Designing a minibinder against YloU

A tyrosine in a proline-containing loop marks one edge of the binding site on the putative alkaline shock family protein YloU from Nonomuraea. From there the site extends across a helix and a neighboring strand.

Target sequence: MTLPAHGVLIPAQRIPAEQRGRTRIEDRVVSSIALQAANEVEQVREVLHRRSPAARVDGDLTTIRVDVALDYPAPVRTIASEIRNHVARRVLELTGLEVAQVDVRVTSLEVRS

The starting minibinder had 63 residues, forming two helices and a long tail: MSEEEAKREFRRLMRREKRLVRKGDYKEAAKVFQQIMELNEQAFGNPEGAEYSFNEKGELVLQ

Folding the sequences together gives this model.
Amino acid sequence: MTLPAHGVLIPAQRIPAEQRGRTRIEDRVVSSIALQAANEVEQVREVLHRRSPAARVDGDLTTIRVDVALDYPAPVRTIASEIRNHVARRVLELTGLEVAQVDVRVTSLEVRS
Amino acid sequence: MSEEEAKREFRRLMRREKRLVRKGDYKEAAKVFQQIMELNEQAFGNPEGAEYSFNEKGELVLQ
């Protein structure tokens, strides 16, 4: 850990003052959990990694967006439901955060050649 | 339509959708992706025709 030399009073090790009552879990940690959970769902061909984080933790609200490629033909609503449920469950289990929304985007359906 | 004919049509539609996205024609890209989803649902027997939602870049959004 790097202590700030710039005169920040060190009321907590590395947590900003307005978060001192609670440890905040970073967006990129939640994103990593969400993307891994989505990848665990059967029939998901690929989970795409975007520059913007998949998860945003905003106070009490955690929202997640995952982009997936599926194999044609695919029961897309069933798979999307499984992704939403599994991602929300894994995030809750590993972080304690309740997920308000998981948006599943299907970027492609792909035919094996 | 046979399975092989469906796969050919699916590949054709996917190529067209990708071209439209590259050109930035997201409204037309979404229309093509809707056709792709209709073809996909015929294969899985989801005939109740729930319309799919697309974002401003023509990507399928499922909630």

All structures and changes in binding described here were computed, and none was measured.

At the start, the binder's helices met the target's Tyr72 loop and the stretch from Thr107 to Val111, while its tail made backbone hydrogen bonds with target Val104 and Val106. Each trial altered the binder, starting from the best design so far, and was judged against that design.

The first trial, F44W, enlarged a second-helix residue that rested on target Pro73, Ala74 and Pro75. Predicted affinity fell sharply, and no reliable binding pose emerged. The indole was probably too bulky for this stiff loop.

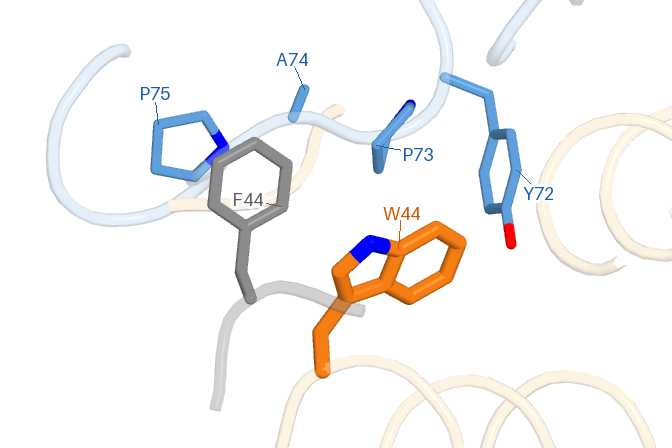
F44W laid onto the earlier pose, with the old side chain gray, the new one orange and target Tyr72 to Pro75 blue. Each close-up shows one of several predicted models, with close polar atoms joined by dashes; the text counts only contacts that most of the models share.

F44V put a smaller, branched side chain in place of the same ring. Predicted binding was greatly improved, and the substitution was kept. Val44 touched the same loop residues, while binder Ala43 gained contact with target Tyr72 and binder Leu62 with target Val106. Less bulk here may have let the whole binder settle more snugly.

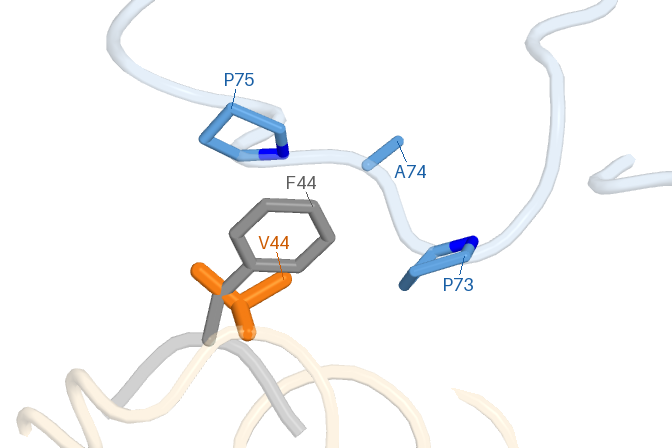
F44V beside target Pro73, Ala74 and Pro75.

Next, E41M and A43L replaced a glutamate salt-bridged to target Arg77 and the alanine against target Tyr72 and Pro73. The pair was expected to reduce affinity severely. The binder could not be placed with confidence, and either the lost charge or crowding at the loop could have been responsible.

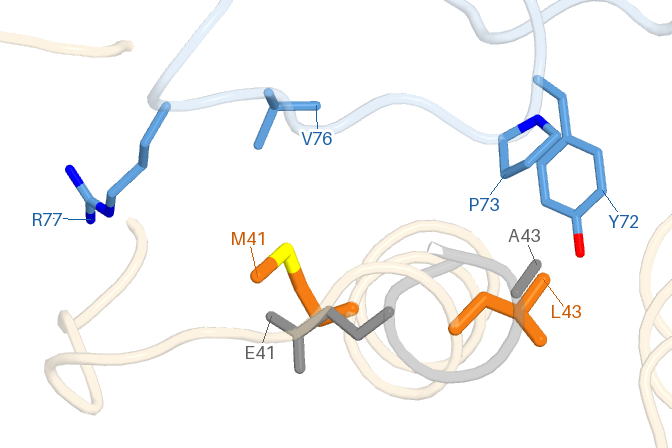
E41M and A43L with target Tyr72, Pro73, Val76 and Arg77.

F10W came together with L60D. In the first helix, Phe10 lay against target Tyr72, Leu109 and Val111; in the tail, Leu60 touched target Val106 and paired with its backbone. Predicted binding was much reduced, leaving no dependable pose. An oversized ring and a charge beside a nonpolar surface were both plausible causes.

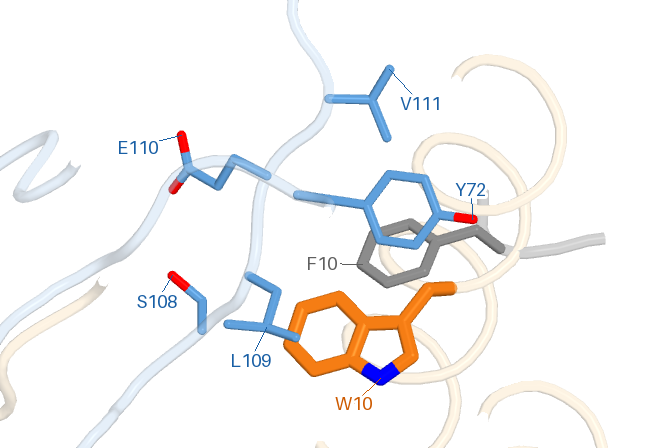
F10W overlaid on the earlier pose, near target Tyr72, Leu109 and Val111.

Another trial combined F33L with A43L. Phe33, in the second helix, covered target Val106, Thr107 and Ser108, and Ala43 adjoined the tyrosine loop. Predicted affinity dropped steeply, and the complex became uncertain. Both variants carrying Leu43 had fared poorly, which cast suspicion on it without isolating it.

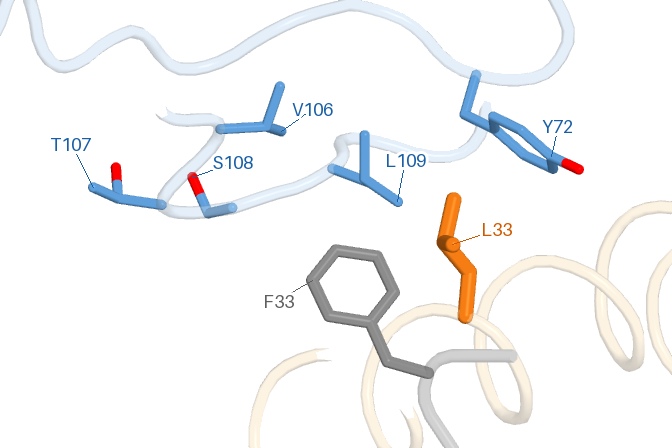
F33L with target Tyr72 and Val106 to Leu109.

F10W was then paired with A43T, changing two residues that both touched target Tyr72. The result was a large loss of predicted affinity, with no convincing pose. Space around the tyrosine may be tight, though either substitution could have done the damage.

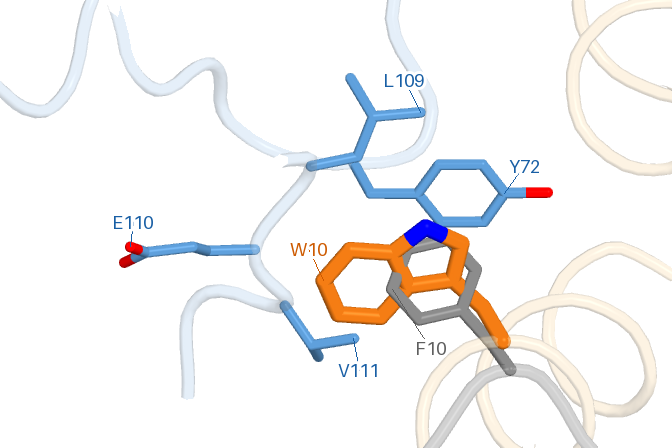
F10W among target Tyr72, Leu109, Glu110 and Val111.

I36V and S53K altered an isoleucine that grazed target Leu109 and a tail serine with no lasting target contact. Predicted binding was improved, and both were carried forward. Val36 still only brushed Leu109, Lys53 found no steady partner, and binder Tyr52 lost contact with target Val76. These contacts did not explain the gain.

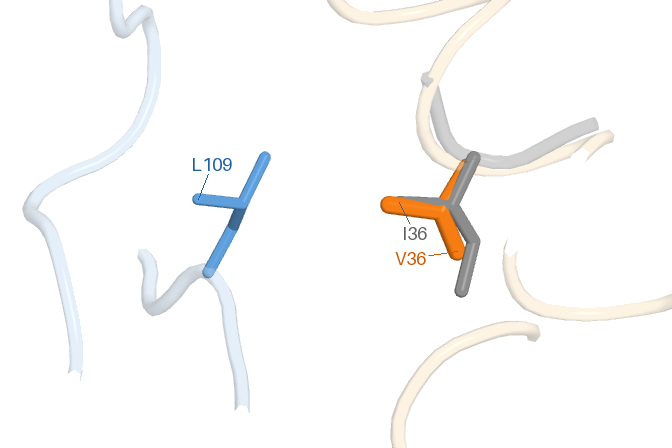
I36V next to target Leu109.

F10G and E17T removed the ring lying on target Tyr72, Leu109 and Val111 and replaced a glutamate that just reached target Thr107. Predicted affinity fell a long way, and the binder had no well-defined position. Lost aromatic packing and a helix loosened by glycine seemed likely causes, although E17T may have contributed.

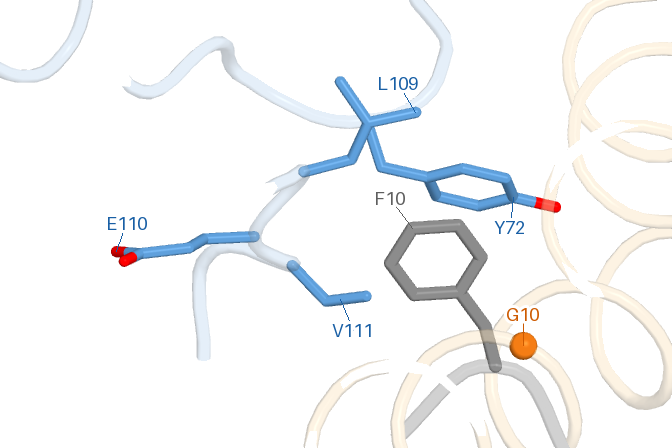
F10G superimposed on the earlier pose, with target Tyr72 and Leu109 to Val111.

F33N exchanged the ring over target Val106 to Ser108 for a small amide. This was expected to reduce affinity substantially. Asn33 made no stable contact and the binder shifted, separating its Met14, Met37 and Glu48 from target Ser108, Val76 and Arg77, respectively. The ring apparently helped seat both helices.

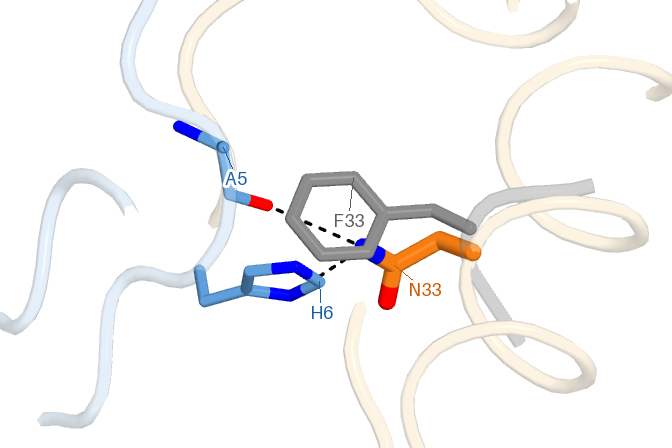
F33N with the old binder laid onto the new pose, showing target Ala5 and His6.

N40F replaced a second-helix asparagine that touched target Tyr72 and Leu109 and hydrogen-bonded to the backbone of target Ala74. Predicted binding was strongly reduced, and no trustworthy pose remained. A phenyl ring cannot make that bond and probably fitted the space poorly.

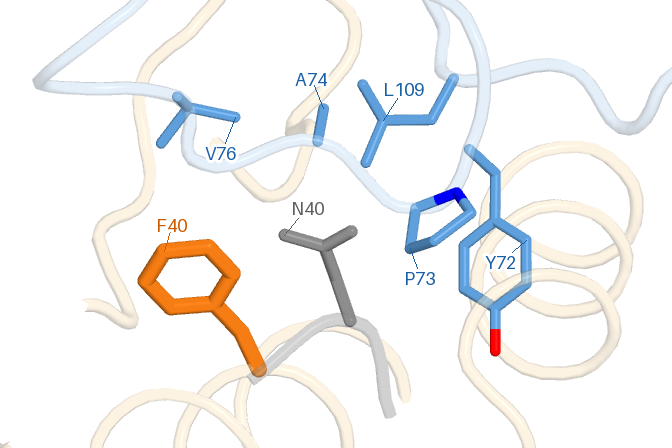
N40F laid onto the earlier pose, with target Tyr72, Ala74, Val76 and Leu109.

A6M lengthened a first-helix residue in glancing contact with target Tyr72. Predicted affinity rose, and this became the best design so far. Met6 still hardly touched the tyrosine, but the pose moved. Binder Leu62 reached target Arg77, while binder Arg11, Met14 and Met37 left target Val111, Ser108 and Val76. The contacts offered no clear reason for the improvement.

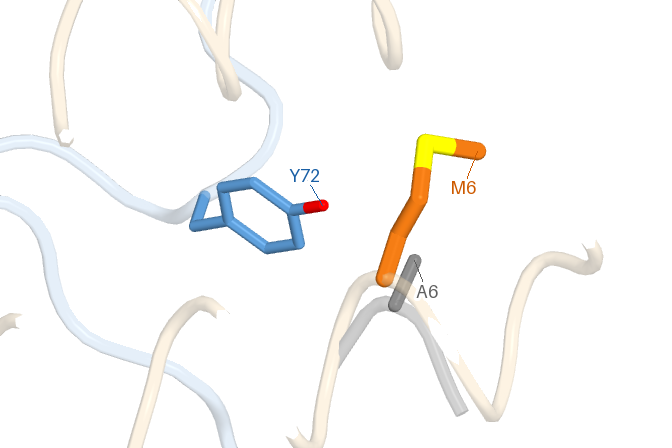
A6M near target Tyr72, with the old binder laid onto the new pose.

A43G took away the methyl group resting on target Tyr72. A large fall in predicted affinity followed, with no secure placement of the binder. Alanine probably supplied both a close fit and helix stability.

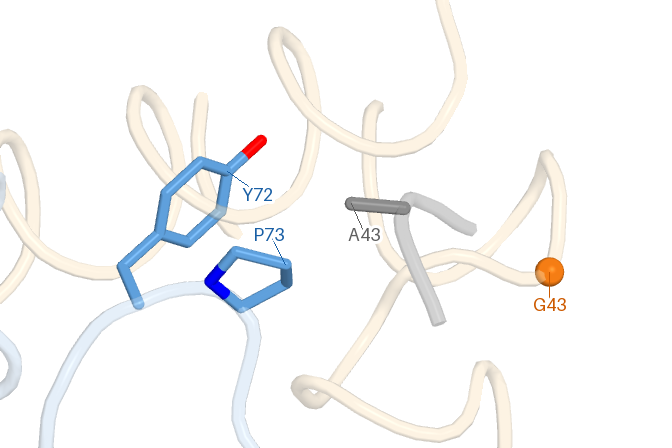
A43G overlaid on the earlier pose beside target Tyr72 and Pro73.

E17K and G58A changed a glutamate that now skimmed target His6 and a tail glycine without a steady target partner. Together they were expected to enhance affinity, and both were retained. In a shifted pose, Lys17 hydrogen-bonded to the backbone of target Thr107, and binder Lys18 formed a salt bridge with target Glu110. Binder Arg11 and Met14 regained their contacts, while Leu62 left target Arg77. Ala58 had no lasting contact, so a better-anchored first helix was a plausible explanation, but neither substitution was tested alone.

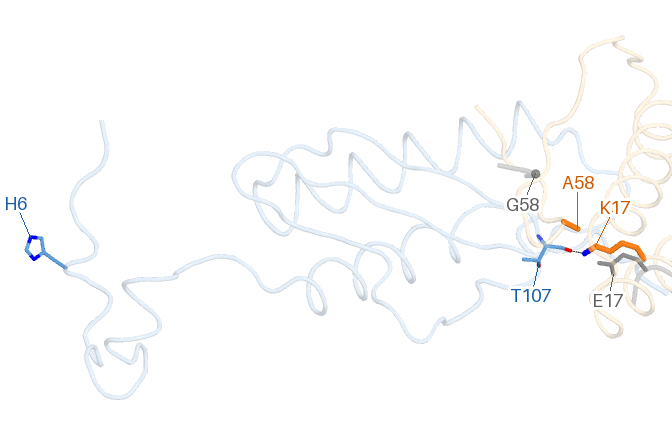
E17K and G58A, with target His6 and Thr107.

F33G and A43D removed the ring on target Val106 and Thr107 and put a charge where alanine met target Tyr72 and Pro73. Predicted binding was greatly reduced. Asp43 kept the loop contacts and added a hydrogen bond to Tyr72, and binder Tyr52 reached target Val76 and Arg77. However, Gly33 held no steady contact, and binder Met14, Lys17 and Lys18 lost their partners. Those losses presumably outweighed the gains.

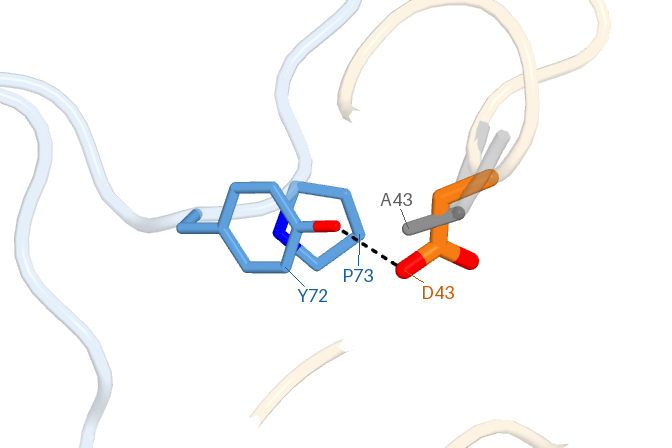
A43D against target Tyr72 and Pro73.

L60H changed the tail leucine that both leaned on target Val106 and paired with its backbone. Predicted affinity fell markedly. His60 preserved the hydrogen bond but lost the packing; binder Leu62 gained contact with target Val104, and binder Met37 lost target Val76. Backbone pairing seemed insufficient without a nonpolar side chain.

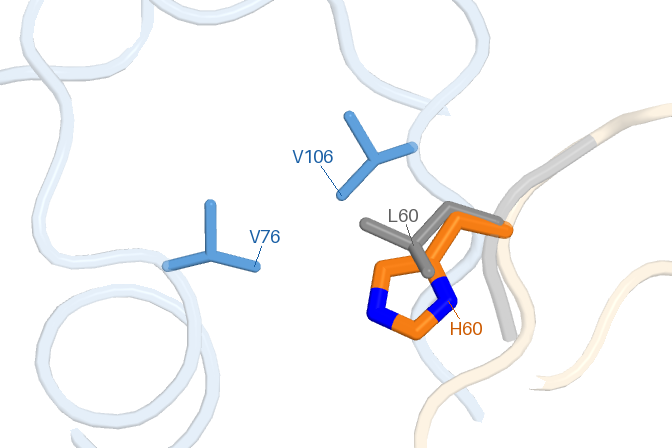
L60H with target Val76 and Val106.

N40W replaced the asparagine that bonded to the target's Ala74 backbone and touched its Leu109. The substitution was expected to reduce affinity heavily. Yet Trp40 kept both interactions and also lay against target Asp71, Tyr72, Ala74 and Val76. Binder Phe33 reached target Leu109, while binder Val44 lost target Pro75. As with phenylalanine, bulk here may have spoiled the fit against the loop.

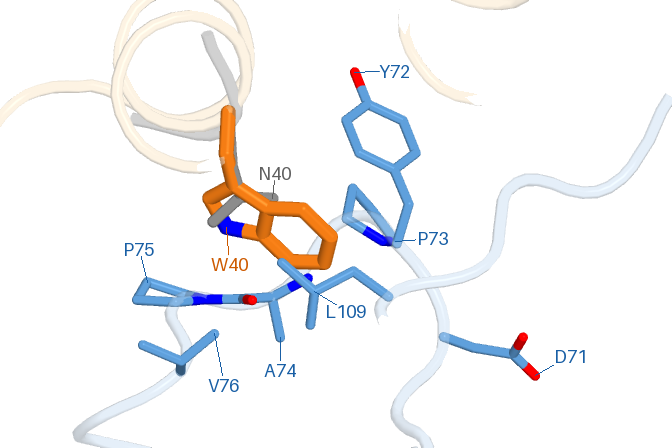
N40W with target Asp71 to Val76 and Leu109.

The best design overall came from the E17K and G58A trial and also carried A6M, I36V, F44V and S53K. Its predicted binding was greatly improved over the start, and its interface was modelled with confidence.

Final sequence: MSEEEMKREFRRLMRRKKRLVRKGDYKEAAKVFQQVMELNEQAVGNPEGAEYKFNEKAELVLQ

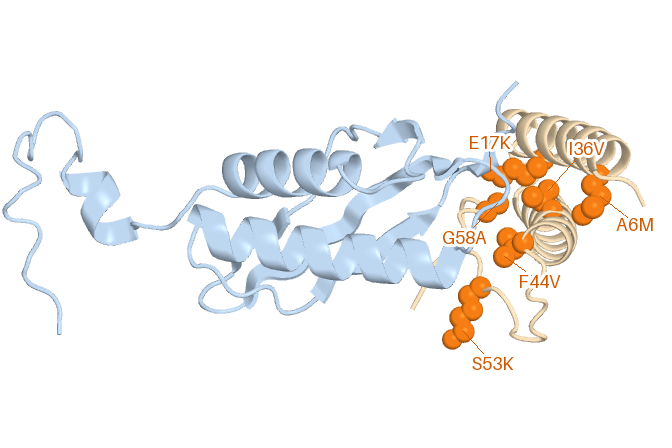
The final complex, with the target pale blue, the binder pale orange and the side chains that differ from the start as orange spheres.

For this target, the predictions favor compact side chains against the tyrosine loop: binder Val44 on the prolines, Ala43 beside target Tyr72, and Asn40 bonding to the backbone of target Ala74. Along the target's stretch from Val106 to Val111, they favor nonpolar cover from binder Phe10, Phe33 and Leu60, with the tail's backbone pairing intact. Polar contacts from binder Lys17 and Lys18 may add support. They argue against large aromatics at binder positions 40 and 44, glycine at 43, and polar replacements at 33 or 60. On the weaker evidence of paired substitutions, they also discourage enlarging Ala43 or exchanging Phe10 for glycine or tryptophan.